Nanobody side chains and the predicted recognition of a Se/S carrier protein-like domain

The target was a putative Se/S carrier protein-like domain-containing protein from Thermodesulfatator, and the binder was a nanobody of 116 residues. The chemical problem lay in the mixed character of the site. Target residues Ile10, Leu14, Leu29, Pro31 and Met42 offered greasy surface. Around them stood charged side chains (Glu17, Lys18, Lys21 and Asp39) and the small, polar or flexible loop residues Ser9, Cys40 and Gly41. A binder therefore had to cover apolar surface without stranding charges or crowding the loops. No binding measurement supports what follows: structures and outcomes alike were computed, and they remain predictions.

Target sequence: MKVILLFPSIHYVLKAEKILKKEGVNLDLVPVPKEISSDCGMALEIKKDDLPLALKTLASKNLKPSSCQEKTPQGYQEVIL

Starting nanobody, numbered sequentially along the chain: QVQLQESGGGLVQAGGSLRLSCVASGRTSDLDVTVWFRQAPGKERKFVAAIDGVETYYAESVKGRFTISRDNAKNTVHLQMNSLKPEDTAVYYCHSENEEYEEKYWGKGTQVTVSS

Structure prediction before any mutation:
């Protein structure tokens, strides 16, 4: 199971990527799906099981995703943070 | 309004090199970060490389082979692609964002084809 972490800009996505990689979180940089944003930016994809560690690690660096989305058969659904 | 245009794609043999350019026109002083994505036929778009100021980022599949750089004028970003492999075949897109105005821009893509 995978979740997508969204941020206000690519700058924050790239900053978050460096932070999480340093903690050993496996991640991918992916385009934001069109279903979520017509502007089509960049986001982080991680395993859902890693979400608590990812959020704690980002918070320690004063960084918070703007949303967290999971792909379901019905589309993308927000995961309550 | 900012317009992005990719160039430098083409047909090359495996082991060869290409240099892609992403040229911004219009209000170019507004661009903060530039990213290259690629999309192979029938696949999802994948991250390739990004440049944010002097910081560079690379997908593991291209690390050591590709180099992203910015022109001193800040209106052109280059992707130097060396040691090309057939699996690098894709349409390459540049994307840029302006954080201050929260504006996002895309190019139309340039085809890269690597033959074996």

In the starting model, binder residues Val33, Val35 and His95 lay against target Ile10, while Phe37 and Phe47 covered the strand residues and Met42. Binder Asp52 hydrogen-bonded to target His11, and Glu55 and Glu60 formed salt bridges with Lys18 and Lys21. This design was the first current lead.

The first mutant carried Lys104→Phe, in CDR3. Probably, this edit leaves the binder holding the target much more tightly, and it was carried forward. Lys104 had only grazed target Asp39, Cys40 and Gly41. Phe104 made firm contact with all three and also reached Ile10, and binder His95 gained a hydrogen bond to the backbone of Gly41. A likely reason is that a large aromatic ring covers this mixed surface better than a flexible charged chain.

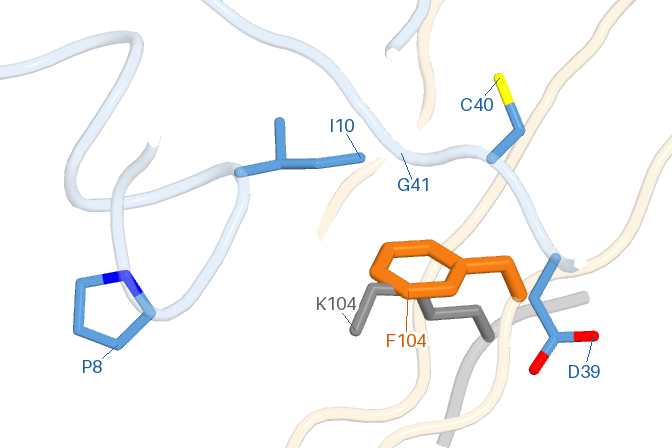
Close-up of Lys104→Phe with target residues Pro8, Ile10, Asp39, Cys40 and Gly41; the old side chain is gray, the new one orange and the target blue. In every panel, a dashed line is a polar contact in that particular model; the text goes by what most predictions agree on, which may be fewer bonds.

The next mutant combined two CDR2 edits, Ala50→Asn and Tyr57→Leu. Here is the call for the pair: predicted binding is sharply down, and the current lead stayed. Ala50 had touched target Leu14, and Tyr57 had covered Leu14 and Lys18. Neither replacement could be placed reliably in the model, so its contacts cannot explain the loss, nor can the two edits be told apart.

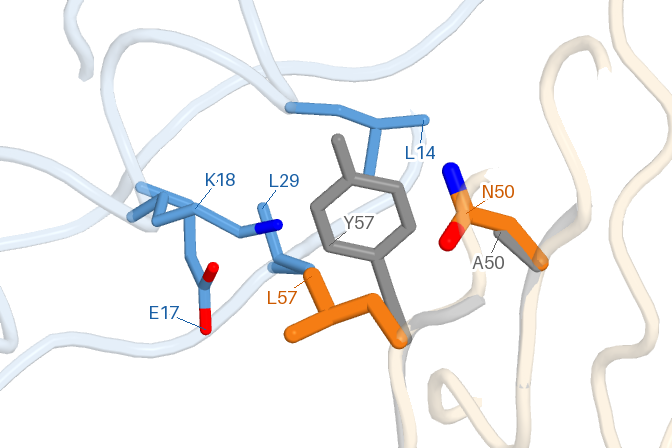
Close-up of Tyr57→Leu and Ala50→Asn, laid onto the earlier design's pose, with target residues Leu14, Glu17, Lys18 and Leu29.

Tyr57→Leu was then paired with Glu97→Tyr in CDR3. In this variant, recognition of the target is predicted to be poorer than in the current lead, which was kept. Leu57 exchanged the contacts with Leu14 and Lys18 for others with Glu17 and Leu29. Tyr97 still lay against target Ser9 and Ile10 but lost the hydrogen bond that Glu97 had made to the backbone of Ile10. Losing that polar link may have hurt, although the shared change at 57 leaves the blame undivided.

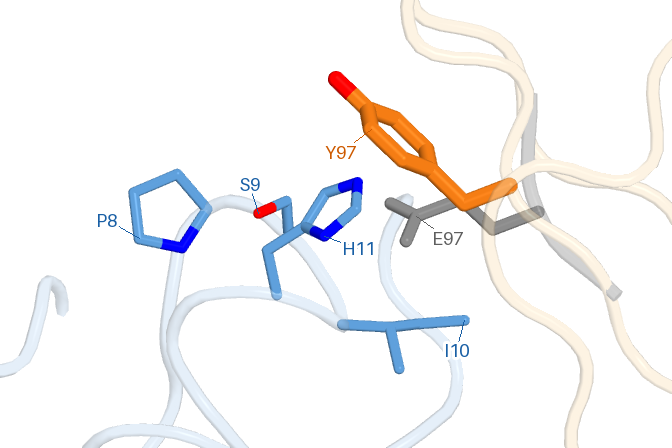
Close-up of Glu97→Tyr with target residues Pro8, Ser9, Ile10 and His11.

Phe104→Pro returned to the CDR3 position changed first. Probably, this edit leaves the binder gripping the target far less tightly, and it was not adopted. Pro104 kept contact with Asp39 alone, giving up Ile10, Cys40 and Gly41, and binder His95 lost its contacts with Gly41. The small proline ring presumably covers too little of the surface that phenylalanine had filled.

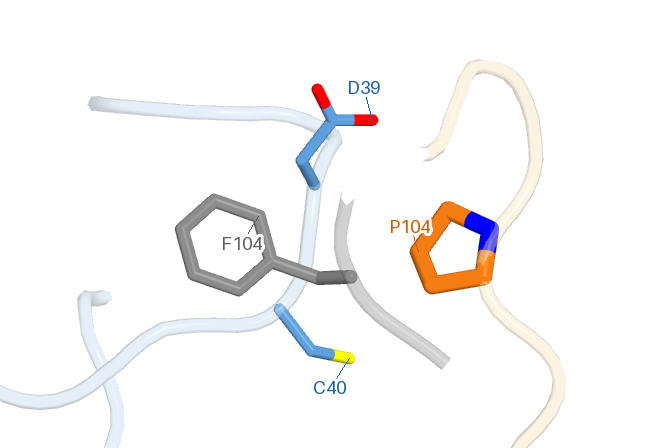
Close-up of Phe104→Pro, with the old binder laid onto the new pose, and target residues Asp39 and Cys40.

Another double mutant joined Tyr58→Val, at the edge of CDR2, to Phe104→Tyr. Here is the call for the two together: predicted binding is flat, so the current lead stood. Tyr58 and Val58 each only brushed target Lys21. Tyr104 kept every contact Phe104 had made, with Ile10, Asp39, Cys40 and Gly41. The likely reason for the even result is that an aromatic ring remained at 104.

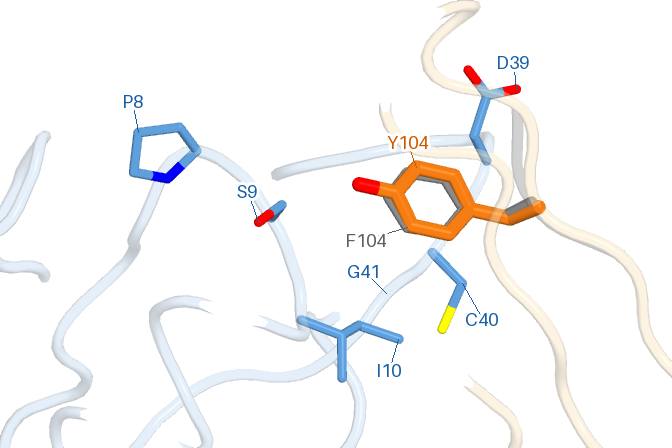
Close-up of Phe104→Tyr with target residues Pro8, Ser9, Ile10, Asp39, Cys40 and Gly41.

Val33→Pro in CDR1 was combined with Tyr57→Trp in CDR2. In this variant, recognition of the target is predicted to improve on the current lead, and both edits were carried forward. Pro33 touched Ile10 just as Val33 had. Trp57 kept the contacts with Leu14 and Lys18 and added hydrogen bonds to Glu17 and to the backbone of Leu14. The larger ring with its polar N–H plausibly suits this mixed patch, but the two edits were never separated.

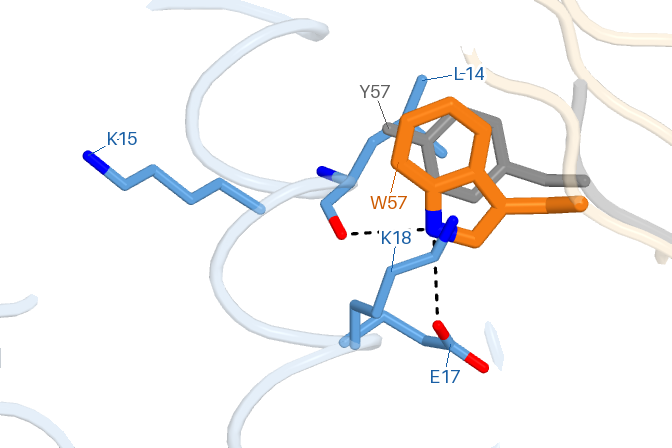
Close-up of Tyr57→Trp with target residues Leu14, Lys15, Glu17 and Lys18.

Ser96→Leu and Phe104→Ile came next, both in CDR3. Probably, the pair leaves the binder holding the target much less tightly, and neither edit was kept. Ser96 had only skimmed Ile10, and Leu96 found no lasting contact. Phe104 had by now covered Ser9 as well as Ile10, Asp39, Cys40 and Gly41, whereas Ile104 retained only Asp39. Lost aromatic surface is a plausible cause, though the pairing leaves each edit's share open.

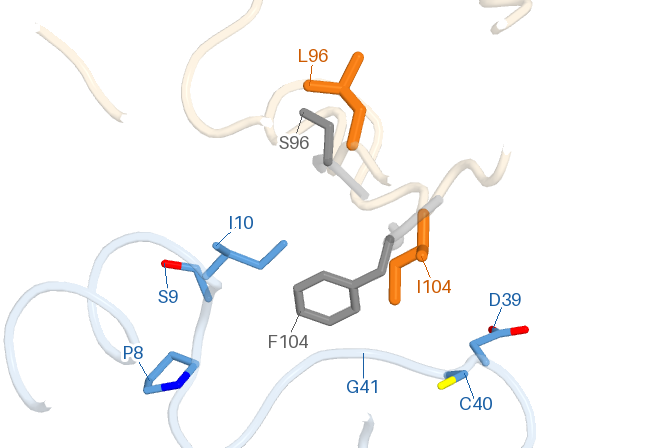
Close-up of Phe104→Ile and Ser96→Leu with target residues Pro8, Ser9, Ile10, Asp39, Cys40 and Gly41.

His95→Tyr altered the CDR3 residue beside Ile10. Here is the call for this edit: predicted binding is down, and His95 was retained. Tyr95 still contacted Ile10 and Gly41 and hydrogen-bonded to the backbone of Gly41, but it lost Met42. Nearby, binder Phe104 lost its contacts with Ser9 and Ile10. The bulkier tyrosine may have disturbed its neighbors.

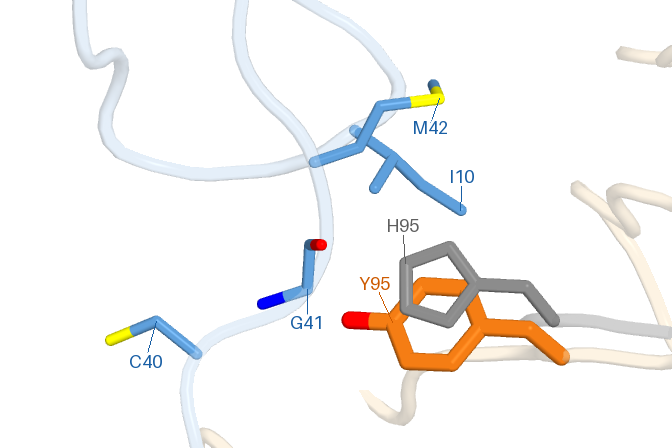
Close-up of His95→Tyr with target residues Ile10, Cys40, Gly41 and Met42.

Glu55→Thr removed a negative charge from CDR2. In this variant, recognition of the target is predicted to equal that of the current lead, which was left unchanged. Glu55 had formed a salt bridge with target Lys18; Thr55 merely rested against the same lysine. The salt bridge probably contributed little on balance, as can happen when charged groups must give up water to pair.

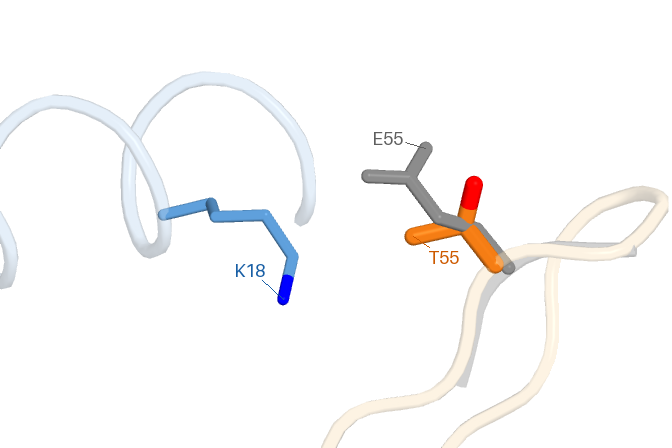
Close-up of Glu55→Thr with target residue Lys18.

Tyr58→Asn was tested alone. Probably, this edit leaves the binder holding the target just as tightly, so the current lead remained. Both tyrosine and asparagine made only marginal contact with Lys21, which suggests that the side chain here matters little to the interface.

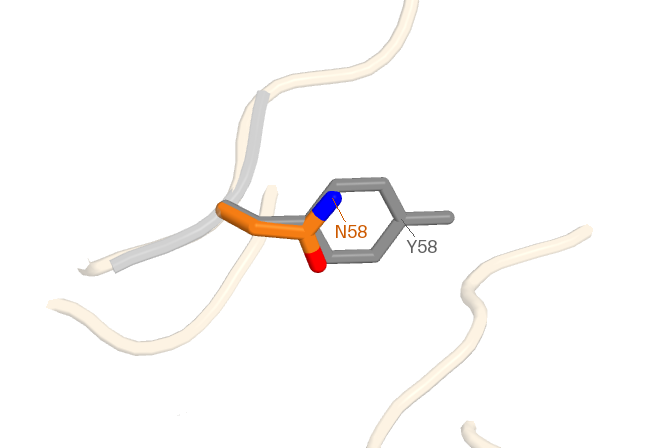
Close-up of Tyr58→Asn; no target residue is close enough to be drawn.

Asp52→Asn in CDR2 was paired with Phe104→Ile. Here is the call for the combination: predicted binding is heavily down, and neither edit was adopted. Asn52 preserved the hydrogen bond to target His11. Ile104, by contrast, made only slight contact with Asp39 and Cys40, and the salt bridge from Glu55 to Lys18 disappeared. The shrunken contact at 104 is the likelier cause, but this pair alone cannot prove it.

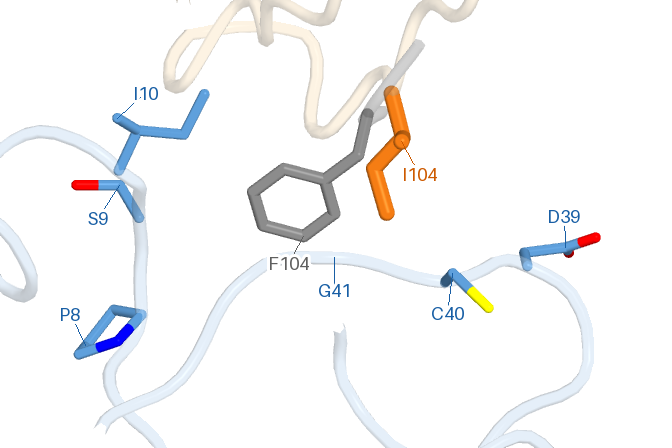
Close-up of Phe104→Ile with target residues Pro8, Ser9, Ile10, Asp39, Cys40 and Gly41.

Phe104→Tyr was now made as a single edit. In this variant, recognition of the target is predicted to be level with the current lead, and Phe104 stayed. Tyr104 held all five contacts and added a hydrogen bond to the backbone of target Pro8, while binder Trp106 lost its contact with Cys40. Any benefit from the added hydroxyl may have been offset elsewhere.

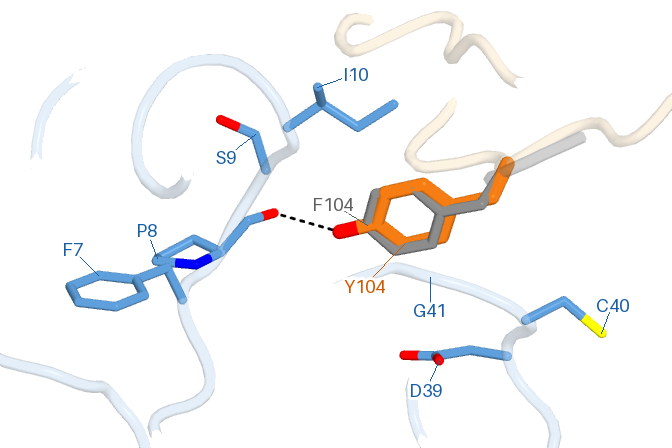
Close-up of Phe104→Tyr with target residues Phe7, Pro8, Ser9, Ile10, Asp39, Cys40 and Gly41.

Asp52→Leu exchanged a charged CDR2 side chain for an apolar one. Probably, this edit leaves the binder holding the target more tightly, and it was carried forward. Asp52 had hydrogen-bonded to His11; Leu52 instead lay against both His11 and Leu14. The Glu55 salt bridge with Lys18 was lost as well. Apolar contact with Leu14 seems a reasonable explanation for the gain.

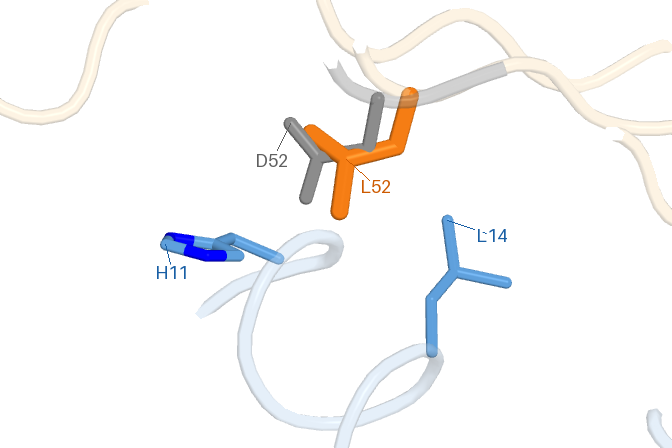
Close-up of Asp52→Leu with target residues His11 and Leu14.

Glu99→Pro changed a CDR3 residue facing the first loop and helix. Here is the call for this edit: predicted binding is flat, and Glu99 was kept. Glu99 had hydrogen-bonded to target Ser9 and touched His11, whereas Pro99 had no lasting contact. The contacts by themselves do not explain why so little changed.

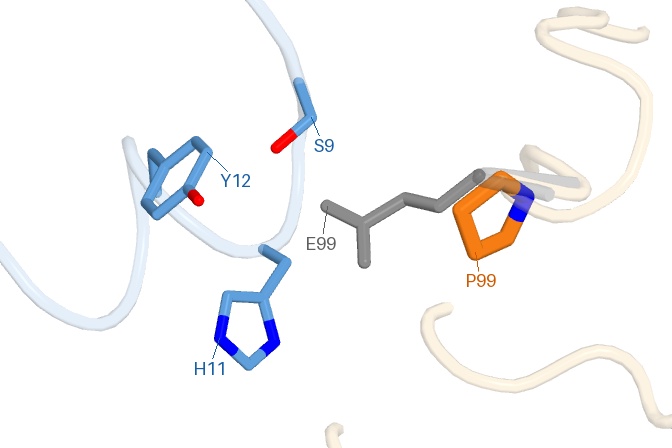
Close-up of Glu99→Pro with target residues Ser9, His11 and Tyr12.

Leu52→Ala was combined with Glu97→Asp. In this variant, recognition of the target is predicted to be far poorer than in the current lead, which was retained. Ala52 only grazed His11 and Leu14. Asp97 kept Ile10 but lost Ser9 and the hydrogen bond to the backbone of His11. Both side chains became shorter, which may explain the reduced reach, but their effects cannot be divided.

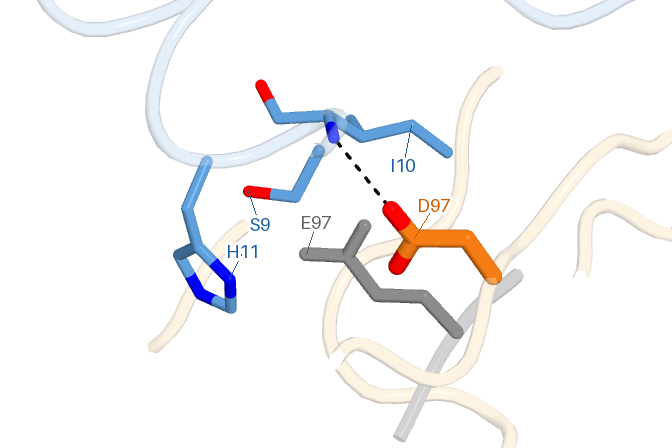
Close-up of Glu97→Asp with target residues Ser9, Ile10 and His11.

Phe104→Ile was also made alone. Probably, this edit leaves the binder holding the target much less tightly, so Phe104 remained. Phe104 had covered Ser9, Asp39 and Cys40; Ile104 kept no steady contact, and binder His95 lost Gly41. With no other edit present, the predicted loss belongs to isoleucine, which is apolar but lacks the aromatic ring.

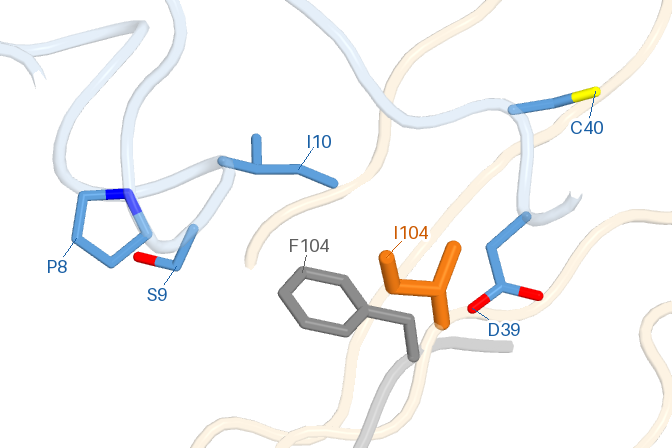
Close-up of Phe104→Ile with target residues Pro8, Ser9, Ile10, Asp39 and Cys40.

The best design overall was therefore the one carrying Val33→Pro, Asp52→Leu, Tyr57→Trp and Lys104→Phe, predicted to bind much more tightly than the starting nanobody.

Final nanobody: QVQLQESGGGLVQAGGSLRLSCVASGRTSDLDPTVWFRQAPGKERKFVAAILGVETWYAESVKGRFTISRDNAKNTVHLQMNSLKPEDTAVYYCHSENEEYEEFYWGKGTQVTVSS

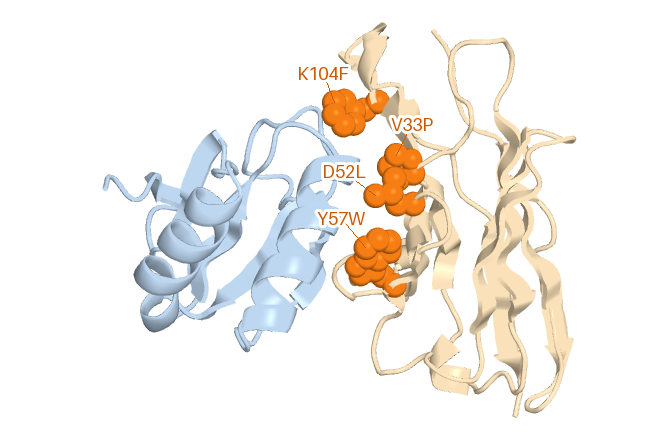
The whole final complex, with the target pale blue, the binder pale orange and the side chains that differ from the start as orange spheres.

For this target, the predictions favor an aromatic side chain at binder position 104, against Ser9, Asp39 and Cys40. Phenylalanine and tyrosine scored alike there, while lysine, proline and isoleucine were all predicted to be much weaker. Position 52 favors leucine over aspartate, beside His11 and Leu14; alanine looked poor, but only alongside Glu97→Asp. Tryptophan at 57 is a sensible choice near Leu14, Glu17 and Lys18, although its gain arrived together with proline at 33, and leucine at 57 appeared only in weaker pairs. Histidine at 95 is preferred to tyrosine. Glutamate at 97 is best kept for its hydrogen bonds to the target backbone, with the caution that its replacements were never tested alone. Positions 55, 58 and 99 tolerated the single edits tried, so they offer freedom rather than grip. Above all, the predictions advise against giving up the broad aromatic contact at 104.